Nanobody edits against a BrnT family toxin

An aspartate in a loop of the BrnT family toxin from Athalassotoga saccharophila marks the site this nanobody addresses, with a methionine close by and glutamates on the flanking helices.

Target sequence: MICLGRIYLWTKGSIEHIAKHDVMPEEVEEDIFDDKPLFMVSNRDGKDRMYVLCRTLTNRLLFVVITKPVKNQVKIITARDMTDKDIRLYKKRGAR

Starting nanobody: EVQLQASGGGLVQAGGSLRLSCAASRSLFSGKAMGWYRQAPGKQRELVASINSRGYTYYPDSVKGRFAISRDNAENTVYLQMNSLKPEDTAVYYCNTISLDYGDFWGQGTQVTVSS

A model of the two together, with the target as the first chain:
């Protein structure tokens, strides 16, 4: 049971989708161990989504797209490695 | 060159174990997540284990704790250790790369039959 205020909702479809980017659910869930993740909010196509730029326990840098939480539950839309642009945004996060 | 050759199936009693292996070409294996799937007669093919290039694994609840996937990157081979087998695990087992770039190619599977 996850007691971190966020519960990821996984489906067979979402698990297979992120696997196409060589990403596994446990790696996404390791965002709880990044002490400085970058959160961004986007309204794309009329849908509210959150982007999470985070580091895994193995120092893999992930770009994760999730739905806004509903009752502390979030759905995974996609997850992939950060691009160079994403990495630059992530590294600047410490200047907040 | 052999592309997704699954082997190691057979007949086993309930509670028994089998180890499946899958040799893949380098292009289908290197840097890719790999999966084991199964299909019983009249049912849709389902994922039963996956492993990414970094060794992270996923299992659905139906097999979690009983199945273990592993990979040998030097040999481009993925394995499935199946323990505590049940009659409902009876199916043809397939391995494949989890990638959009390779389409729906499926090699030959290996039959696993679990008798009660």
């Amino acid at each position: 049971m996850i007691c971190l205020g966020r519960i990821y909702l996984w489906t067979k479809g979402s698990i297979e989708h992120i696997a196409k980017h060589d990403v596994m659910p446990e790696e996404v869930e390791e965002d709880i161990f990044d002490d400085k993740p970058l959160f961004m909010v986007s309204n794309r196509d009329g849908k509210d989504r959150m982007y999470v730029l985070c580091r895994t326990l193995t120092n893999r840098l992930l770009f994760v797209v999730i739905t806004k939480p509903v009752k502390n539950q979030v759905k995974i839309i996609t997850a992939r490695d950060m691009t160079d642009k994403d990495i630059r945004l992530y590294k600047k996060r410490g200047a907040r | 060159e052999v592309q997704l050759q699954a082997s190691g199936g057979g007949l086993v009693q309930a509670g028994g174990s089998l180890r499946l292996s899958c040799a893949a070409s380098r292009s289908l294996f290197s840097g890719k997540a790999m999966g084991w799937y199964r299909q019983a007669p009249g049912k849709q093919r389902e994922l039963v284990a996956s492993i990414n290039s970094r060794g992270y694994t996923y299992y659905p609840d139906s097999v979690k704790g009983r199945f273990a996937i592993s990979r040998d990157n030097a040999e481009n081979t993925v394995y499935l250790q199946m323990n505590s087998l049940k009659p409902e695990d009876t199916a043809v087992y397939y391995c494949n790369t989890i990638s959009l770039d390779y389409g729906d190619f499926w090699g030959q599977g290996t039959q696993v039959t679990v008798s009660s």

All structures and binding outcomes here come from evaluating computer-built interfaces, and none is measured. Residues are numbered sequentially along each chain, not by an antibody scheme. Target residues are labelled as such, and all others belong to the nanobody. Each design is made from the current lead, initially the starting nanobody.

1. Does A33P+N52T leave binding intact? A33 in CDR1 rests against target A19 and makes a backbone hydrogen bond to target D22. N52 in CDR2 touches target D22 and M24, hydrogen-bonding to the target's D22 backbone and E27. Result: No, it severely impairs predicted binding. The nanobody has no reliable placement. Proline lacks a backbone NH and threonine has less reach than asparagine, so either edit could break hydrogen bonds.

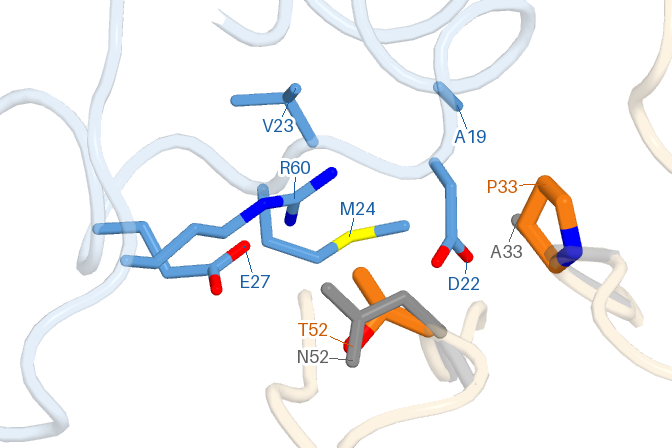
A33P+N52T overlaid on the earlier pose, with old side chains in gray, new ones in orange and target residues, including A19, D22, M24 and E27, in blue. Here and below, any dashes link polar atoms that lie close in one sampled model; the text counts only contacts that most of the models share.

2. Does Y58M+I98V show enhanced affinity over the current lead? Y58 in CDR2 lies against target I15, and I98 in CDR3 against target A19. Result: No, predicted affinity is greatly diminished. The binding geometry is uncertain. Losing the aromatic ring or shortening the isoleucine may weaken packing against this helix, but the effects cannot be separated.

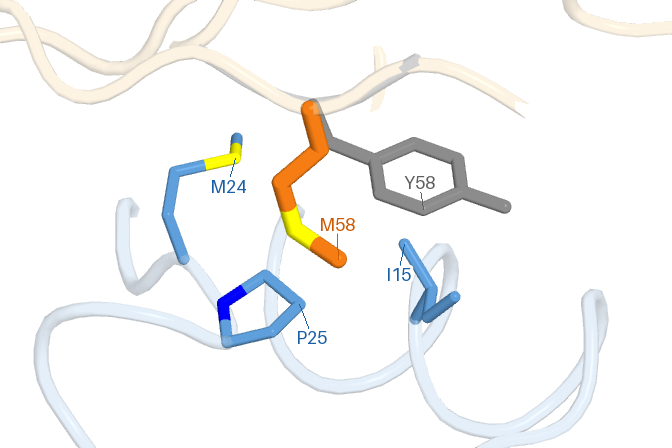
Y58M overlaid on the earlier pose, beside target I15, M24 and P25.

3. Is K32R+I98W affinity-enhancing, affinity-reducing or affinity-neutral? K32 in CDR1 only grazes target D22, while I98 contacts target A19. Result: Strongly affinity-reducing, by prediction. No dependable complex emerges. Tryptophan may be too bulky here, although the arginine could also be responsible.

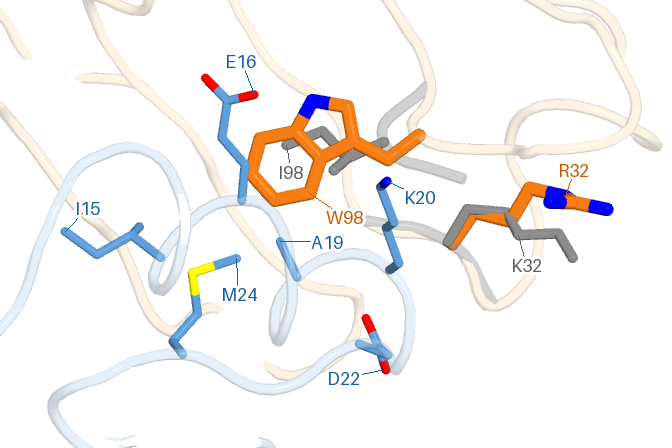
K32R+I98W on the earlier pose, with target E16, A19, K20 and D22.

4. If K32H+N52Y were made, would it lose grip on the target? K32 brushes target D22, and N52 hydrogen-bonds to the target's D22 backbone and E27. Result: Yes, its grip is expected to loosen sharply. The new contacts cannot be assigned with confidence. A tyrosine ring probably fits poorly into asparagine's place, though this pair does not isolate it.

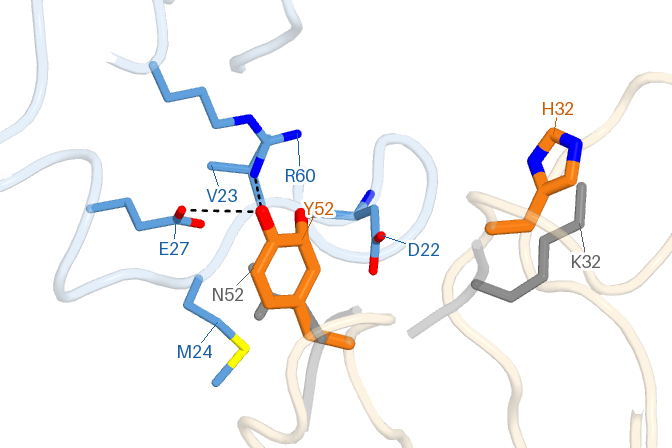
K32H+N52Y near target D22, M24 and E27.

5. Should I worry that I98F might wreck binding? The isoleucine it replaces sits against target A19. Result: No, it is predicted to enhance binding, and this design becomes the current lead. F98 keeps the contact with target A19 and also reaches target E16. The broader ring likely helps by covering more of the helix surface beside the small alanine.

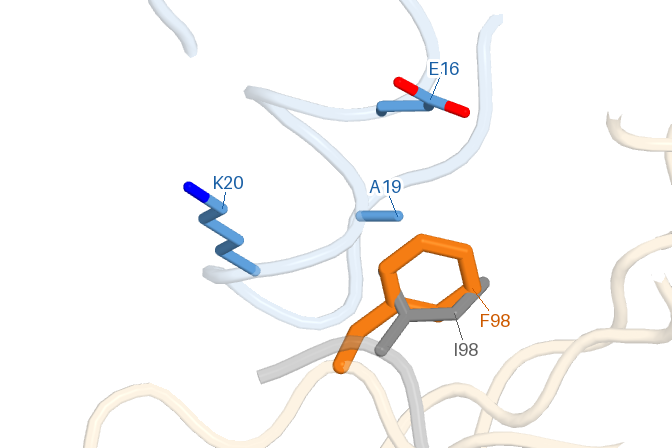
I98F beside target E16, A19 and K20.

6. Does S50E+Y56R leave binding intact? In CDR2, S50 touches target M24, while Y56 spreads over target M24, E26, E27 and E30, hydrogen-bonding to the last. Result: No, computed binding is badly impaired. No trustworthy arrangement is found. Arginine might seem suited to these glutamates, but it removes the ring over the methionine, and E50 brings negative charge toward an acidic surface. Either could be costly.

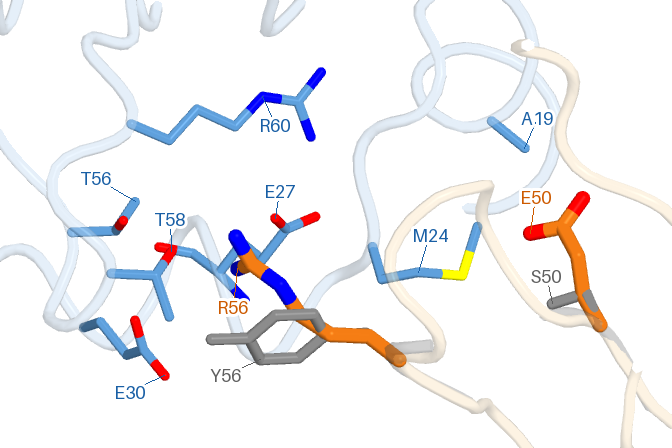
S50E+Y56R on the earlier pose, with target M24, E27 and E30.

7. Does N52K+F98T show higher affinity than the current lead? N52 bridges the target's D22 backbone and E27, and F98 covers target E16 and A19. Result: No, modelled affinity is far lower. The nanobody's position is unresolved. Lysine probably cannot reproduce the hydrogen bonds of a short amide, and threonine offers less packing surface, but neither is tested alone.

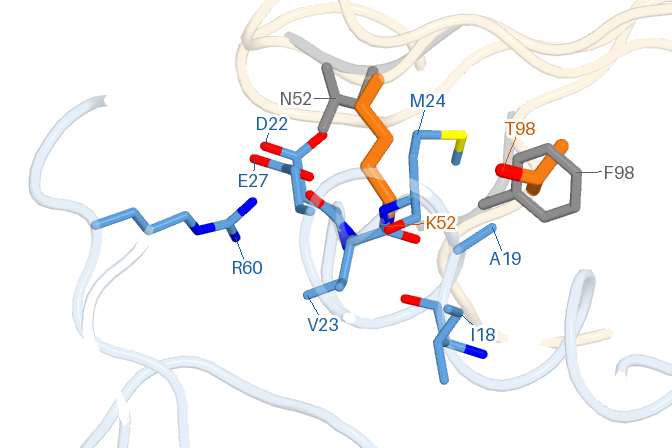
N52K+F98T on the earlier pose, near target A19, D22, M24 and E27.

8. Does N52Y alone count as affinity-enhancing, affinity-reducing or affinity-neutral? N52 nestles against target D22 and M24 and hydrogen-bonds to the target's D22 backbone and E27. Result: Affinity-reducing, by a large predicted margin. With no credible placement even for this single edit, the tyrosine is enough to do the damage without K32H. The likely cause is added bulk together with lost hydrogen bonds.

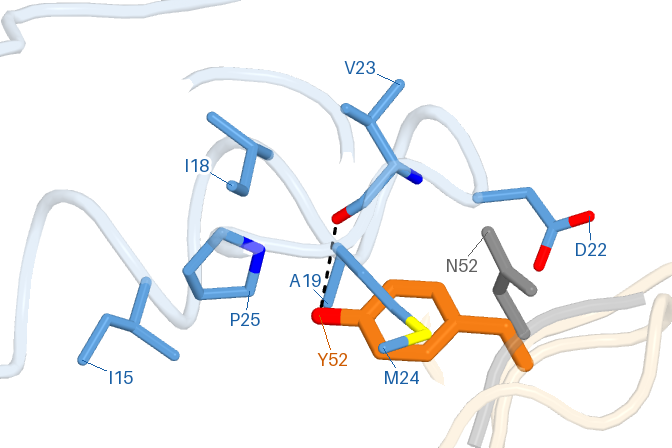
N52Y among target A19, D22, V23 and M24.

9. Would an F98R variant lose grip on the target? F98 lies across target E16 and A19. Result: Yes, its predicted grip loosens drastically. No reliable contacts can be read, so there is no evidence of a salt bridge to target E16. A long, charged side chain may be poorly accommodated over target A19 and near the target's positive K20.

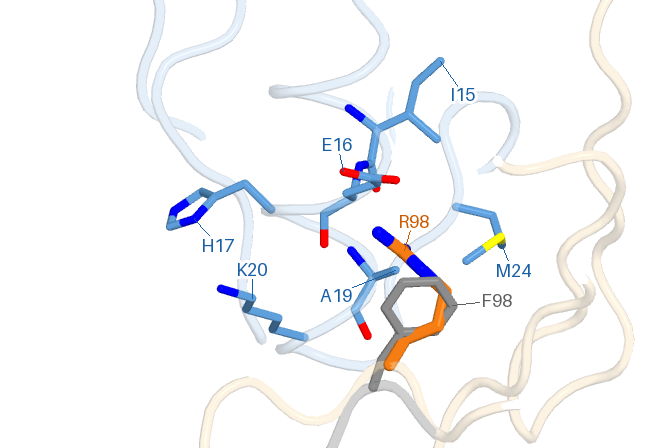
F98R on the earlier pose, facing target E16, A19 and K20.

10. Is there reason to fear that A33S+R54K spoils binding? A33 meets target A19 and D22, while R54 in CDR2 leans on target R60 despite their shared positive charge. Result: No, predicted binding is about the same, and the current lead stays. S33 keeps alanine's contacts and adds hydrogen bonds to the target's A19 backbone and D22. K54 still touches target R60. The extra bonds may only repay the cost of shedding water, or the edits may offset each other.

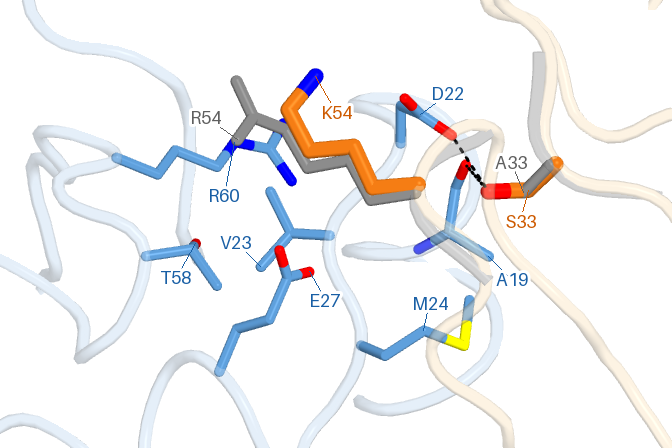
A33S+R54K with target A19, D22 and R60.

11. Does binding survive S53A+R54Q? S53 in CDR2 hydrogen-bonds to target D22 through both backbone and side chain, and R54 contacts target R60. Result: No, predicted binding suffers heavily. The complex is too uncertain to describe. Alanine removes the hydroxyl that engages the aspartate, and any relief of charge repulsion by glutamine is apparently insufficient. Glutamine might also carry its own cost.

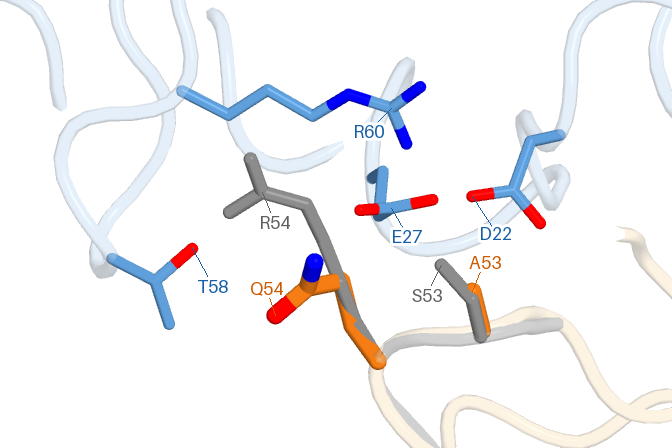
S53A+R54Q on the earlier pose, near target D22, E27 and R60.

12. Does S53K+F98L enhance affinity over the current lead? S53 hydrogen-bonds to target D22, and F98 rests on target E16 and A19. Result: No, computed affinity is much diminished. No convincing binding mode appears. Lysine complements aspartate in charge but may be too long to replace serine, and leucine's share of the loss is unknown.

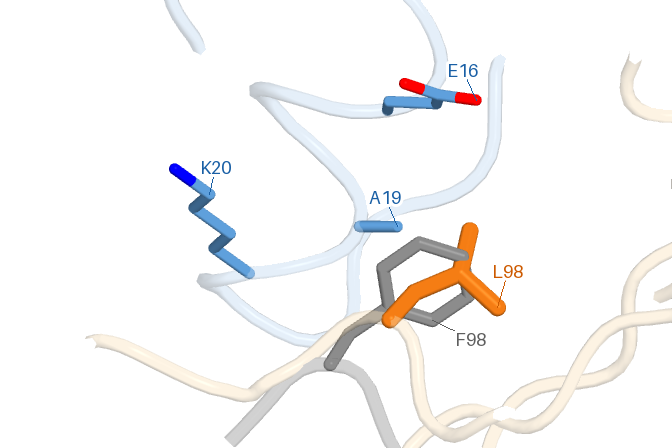
F98L beside target E16, A19 and K20.

13. Which describes G31W+Y56L: affinity-enhancing, affinity-reducing or affinity-neutral? G31 in CDR1 scarcely reaches target D22, whereas Y56 spans target M24, E26, E27 and E30. Result: Affinity-reducing in the prediction. W31 finds no consistent partner on the target. L56 retains target M24 and E27 but loses target E26 and E30, including the hydrogen bond. That smaller footprint is a plausible cause, though the tryptophan may contribute.

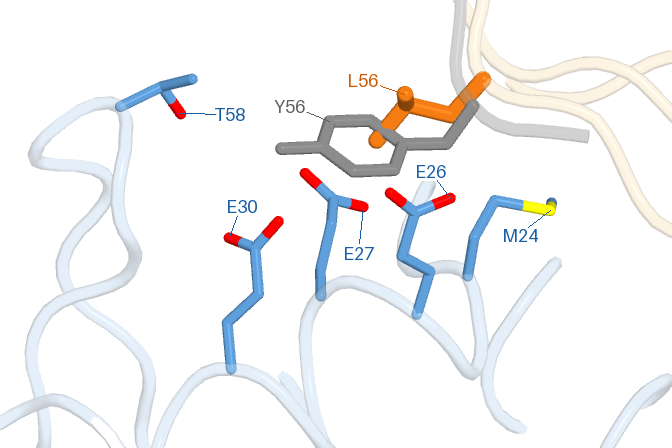
Y56L with target M24, E26, E27 and E30.

14. If S53A were made by itself, would the nanobody lose grip? Both the backbone and the hydroxyl of S53 hydrogen-bond to target D22. Result: Yes, its grip is predicted to loosen. A53 keeps the backbone bond, but the side-chain bond disappears and the nanobody shifts on the target. This suggests that the hydroxyl helps hold CDR2 in position against the aspartate.

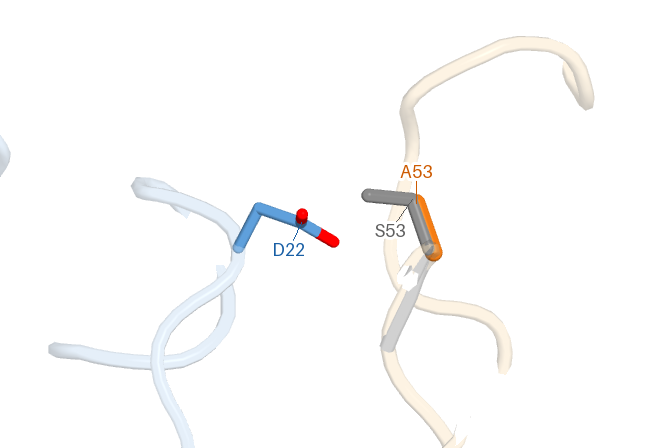
S53A next to target D22.

15. Should I be concerned that F98A+L100S might ruin binding? In CDR3, F98 contacts target E16 and A19, and L100 lies against target K20. Result: No, binding is predicted to improve, and both edits pass into the current lead. A98 touches only target A19, and S100 just skims target K20. The reduced contacts do not explain the gain, and neither edit can be credited separately.

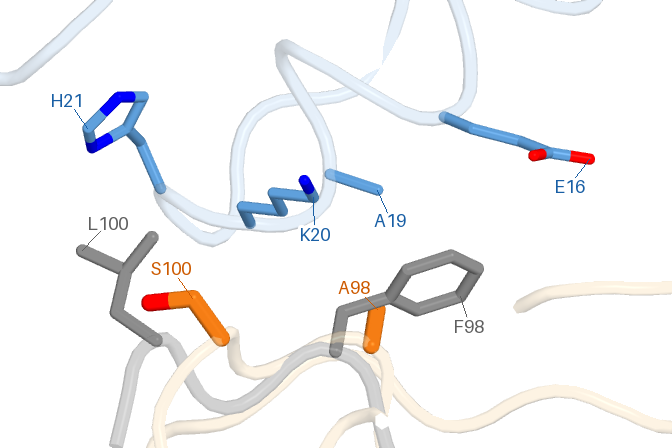
F98A+L100S near target E16, A19, K20 and H21.

16. Does Y56F+A98F leave binding intact? Y56 covers target M24, E26 and E27 and hydrogen-bonds to target E30, while A98 touches target A19. Result: Yes, and it improves predicted binding, making this the current lead. F56 gives up target E30, keeps the other contacts and adds target T58. F98 now spans target E16, A19 and K20. Elsewhere, framework Y37 gains packing and a hydrogen bond with target E16, and S50 regains contact with target M24. Together the rings may seat the nanobody more snugly.

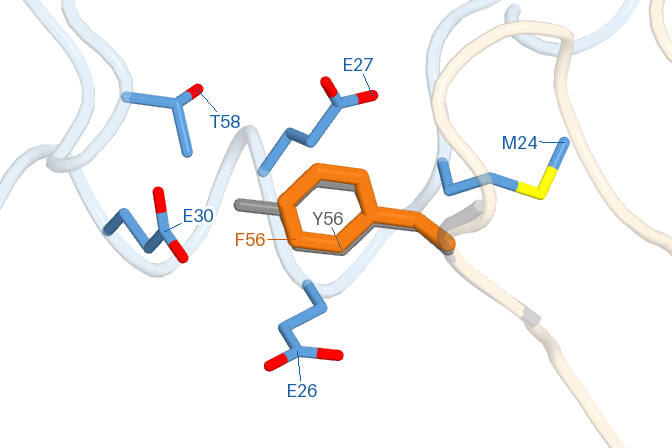
Y56F with target M24, E26, E27, E30 and T58.

17. Does S53H+F56L show greater affinity than the current lead? S53 hydrogen-bonds to target D22, and F56 lies over target M24, E26, E27 and T58. Result: No, expected affinity falls steeply. The nanobody cannot be placed reliably. Histidine may crowd the aspartate, and leucine may cover less of the neighboring patch than a flat ring does.

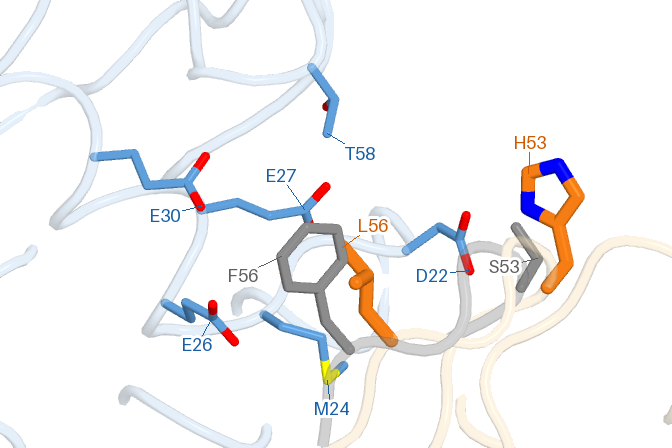
S53H+F56L beside target D22, M24, E27 and T58.

18. Would G31P+Y58N weaken the nanobody's grip? G31 makes only glancing contact with target D22, and Y58 rests against target I15 and P25. Result: Yes, the modelled grip is far looser, so the current lead stands. The interface is left undefined. Asparagine is probably a poor substitute for a ring on this nonpolar patch, and proline could distort CDR1.

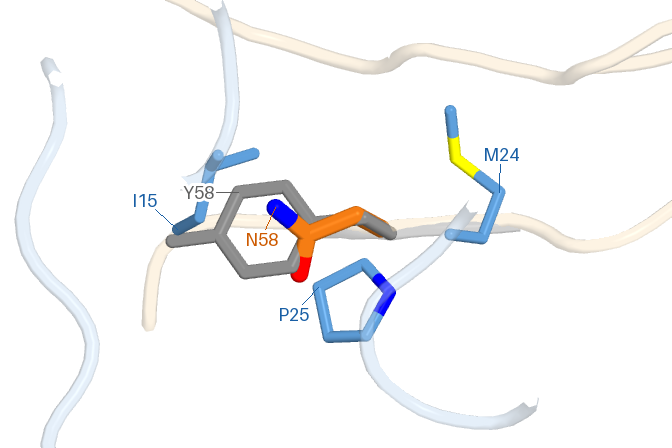
Y58N on the earlier pose, with target I15, M24 and P25.

The best overall is design 16, which differs from the start by Y56F+I98F+L100S and is predicted to bind far better.

Final nanobody: EVQLQASGGGLVQAGGSLRLSCAASRSLFSGKAMGWYRQAPGKQRELVASINSRGFTYYPDSVKGRFAISRDNAENTVYLQMNSLKPEDTAVYYCNTFSSDYGDFWGQGTQVTVSS

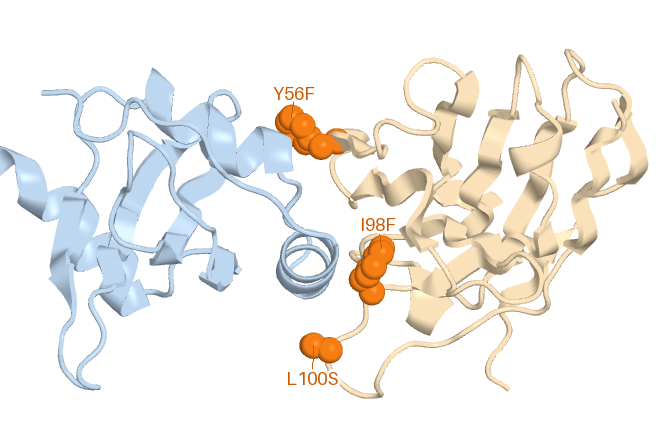
The whole final complex, with the target in pale blue, the nanobody in pale orange and the side chains changed by Y56F+I98F+L100S as orange spheres.

Against this target, the predictions favor compact polar side chains at the loop around target D22, flanked by aromatic rings. N52 and S53 supply the central hydrogen bonds, and a single edit at either lowers predicted binding. Position 33 adds a backbone bond and works as a small residue, either alanine or, alongside R54K, serine.

Around that center, the predictions favor a ring at 56 over target M24, E26 and E27, where the tyrosine hydroxyl appears dispensable, and Y58 against target I15 and P25. Both preferences rest on paired edits. Phenylalanine suits position 98 over target E16, A19 and K20, with Y37 also engaging target E16, although alanine at 98 also fares well alongside S100. Position 100 does not seem to need a large hydrophobic residue.

The predictions most directly disfavor tyrosine at 52, alanine at 53 and arginine at 98. Paired edits also caution against proline in CDR1 and against trading well-fitted CDR2 residues for positive charges simply because the target surface is acidic.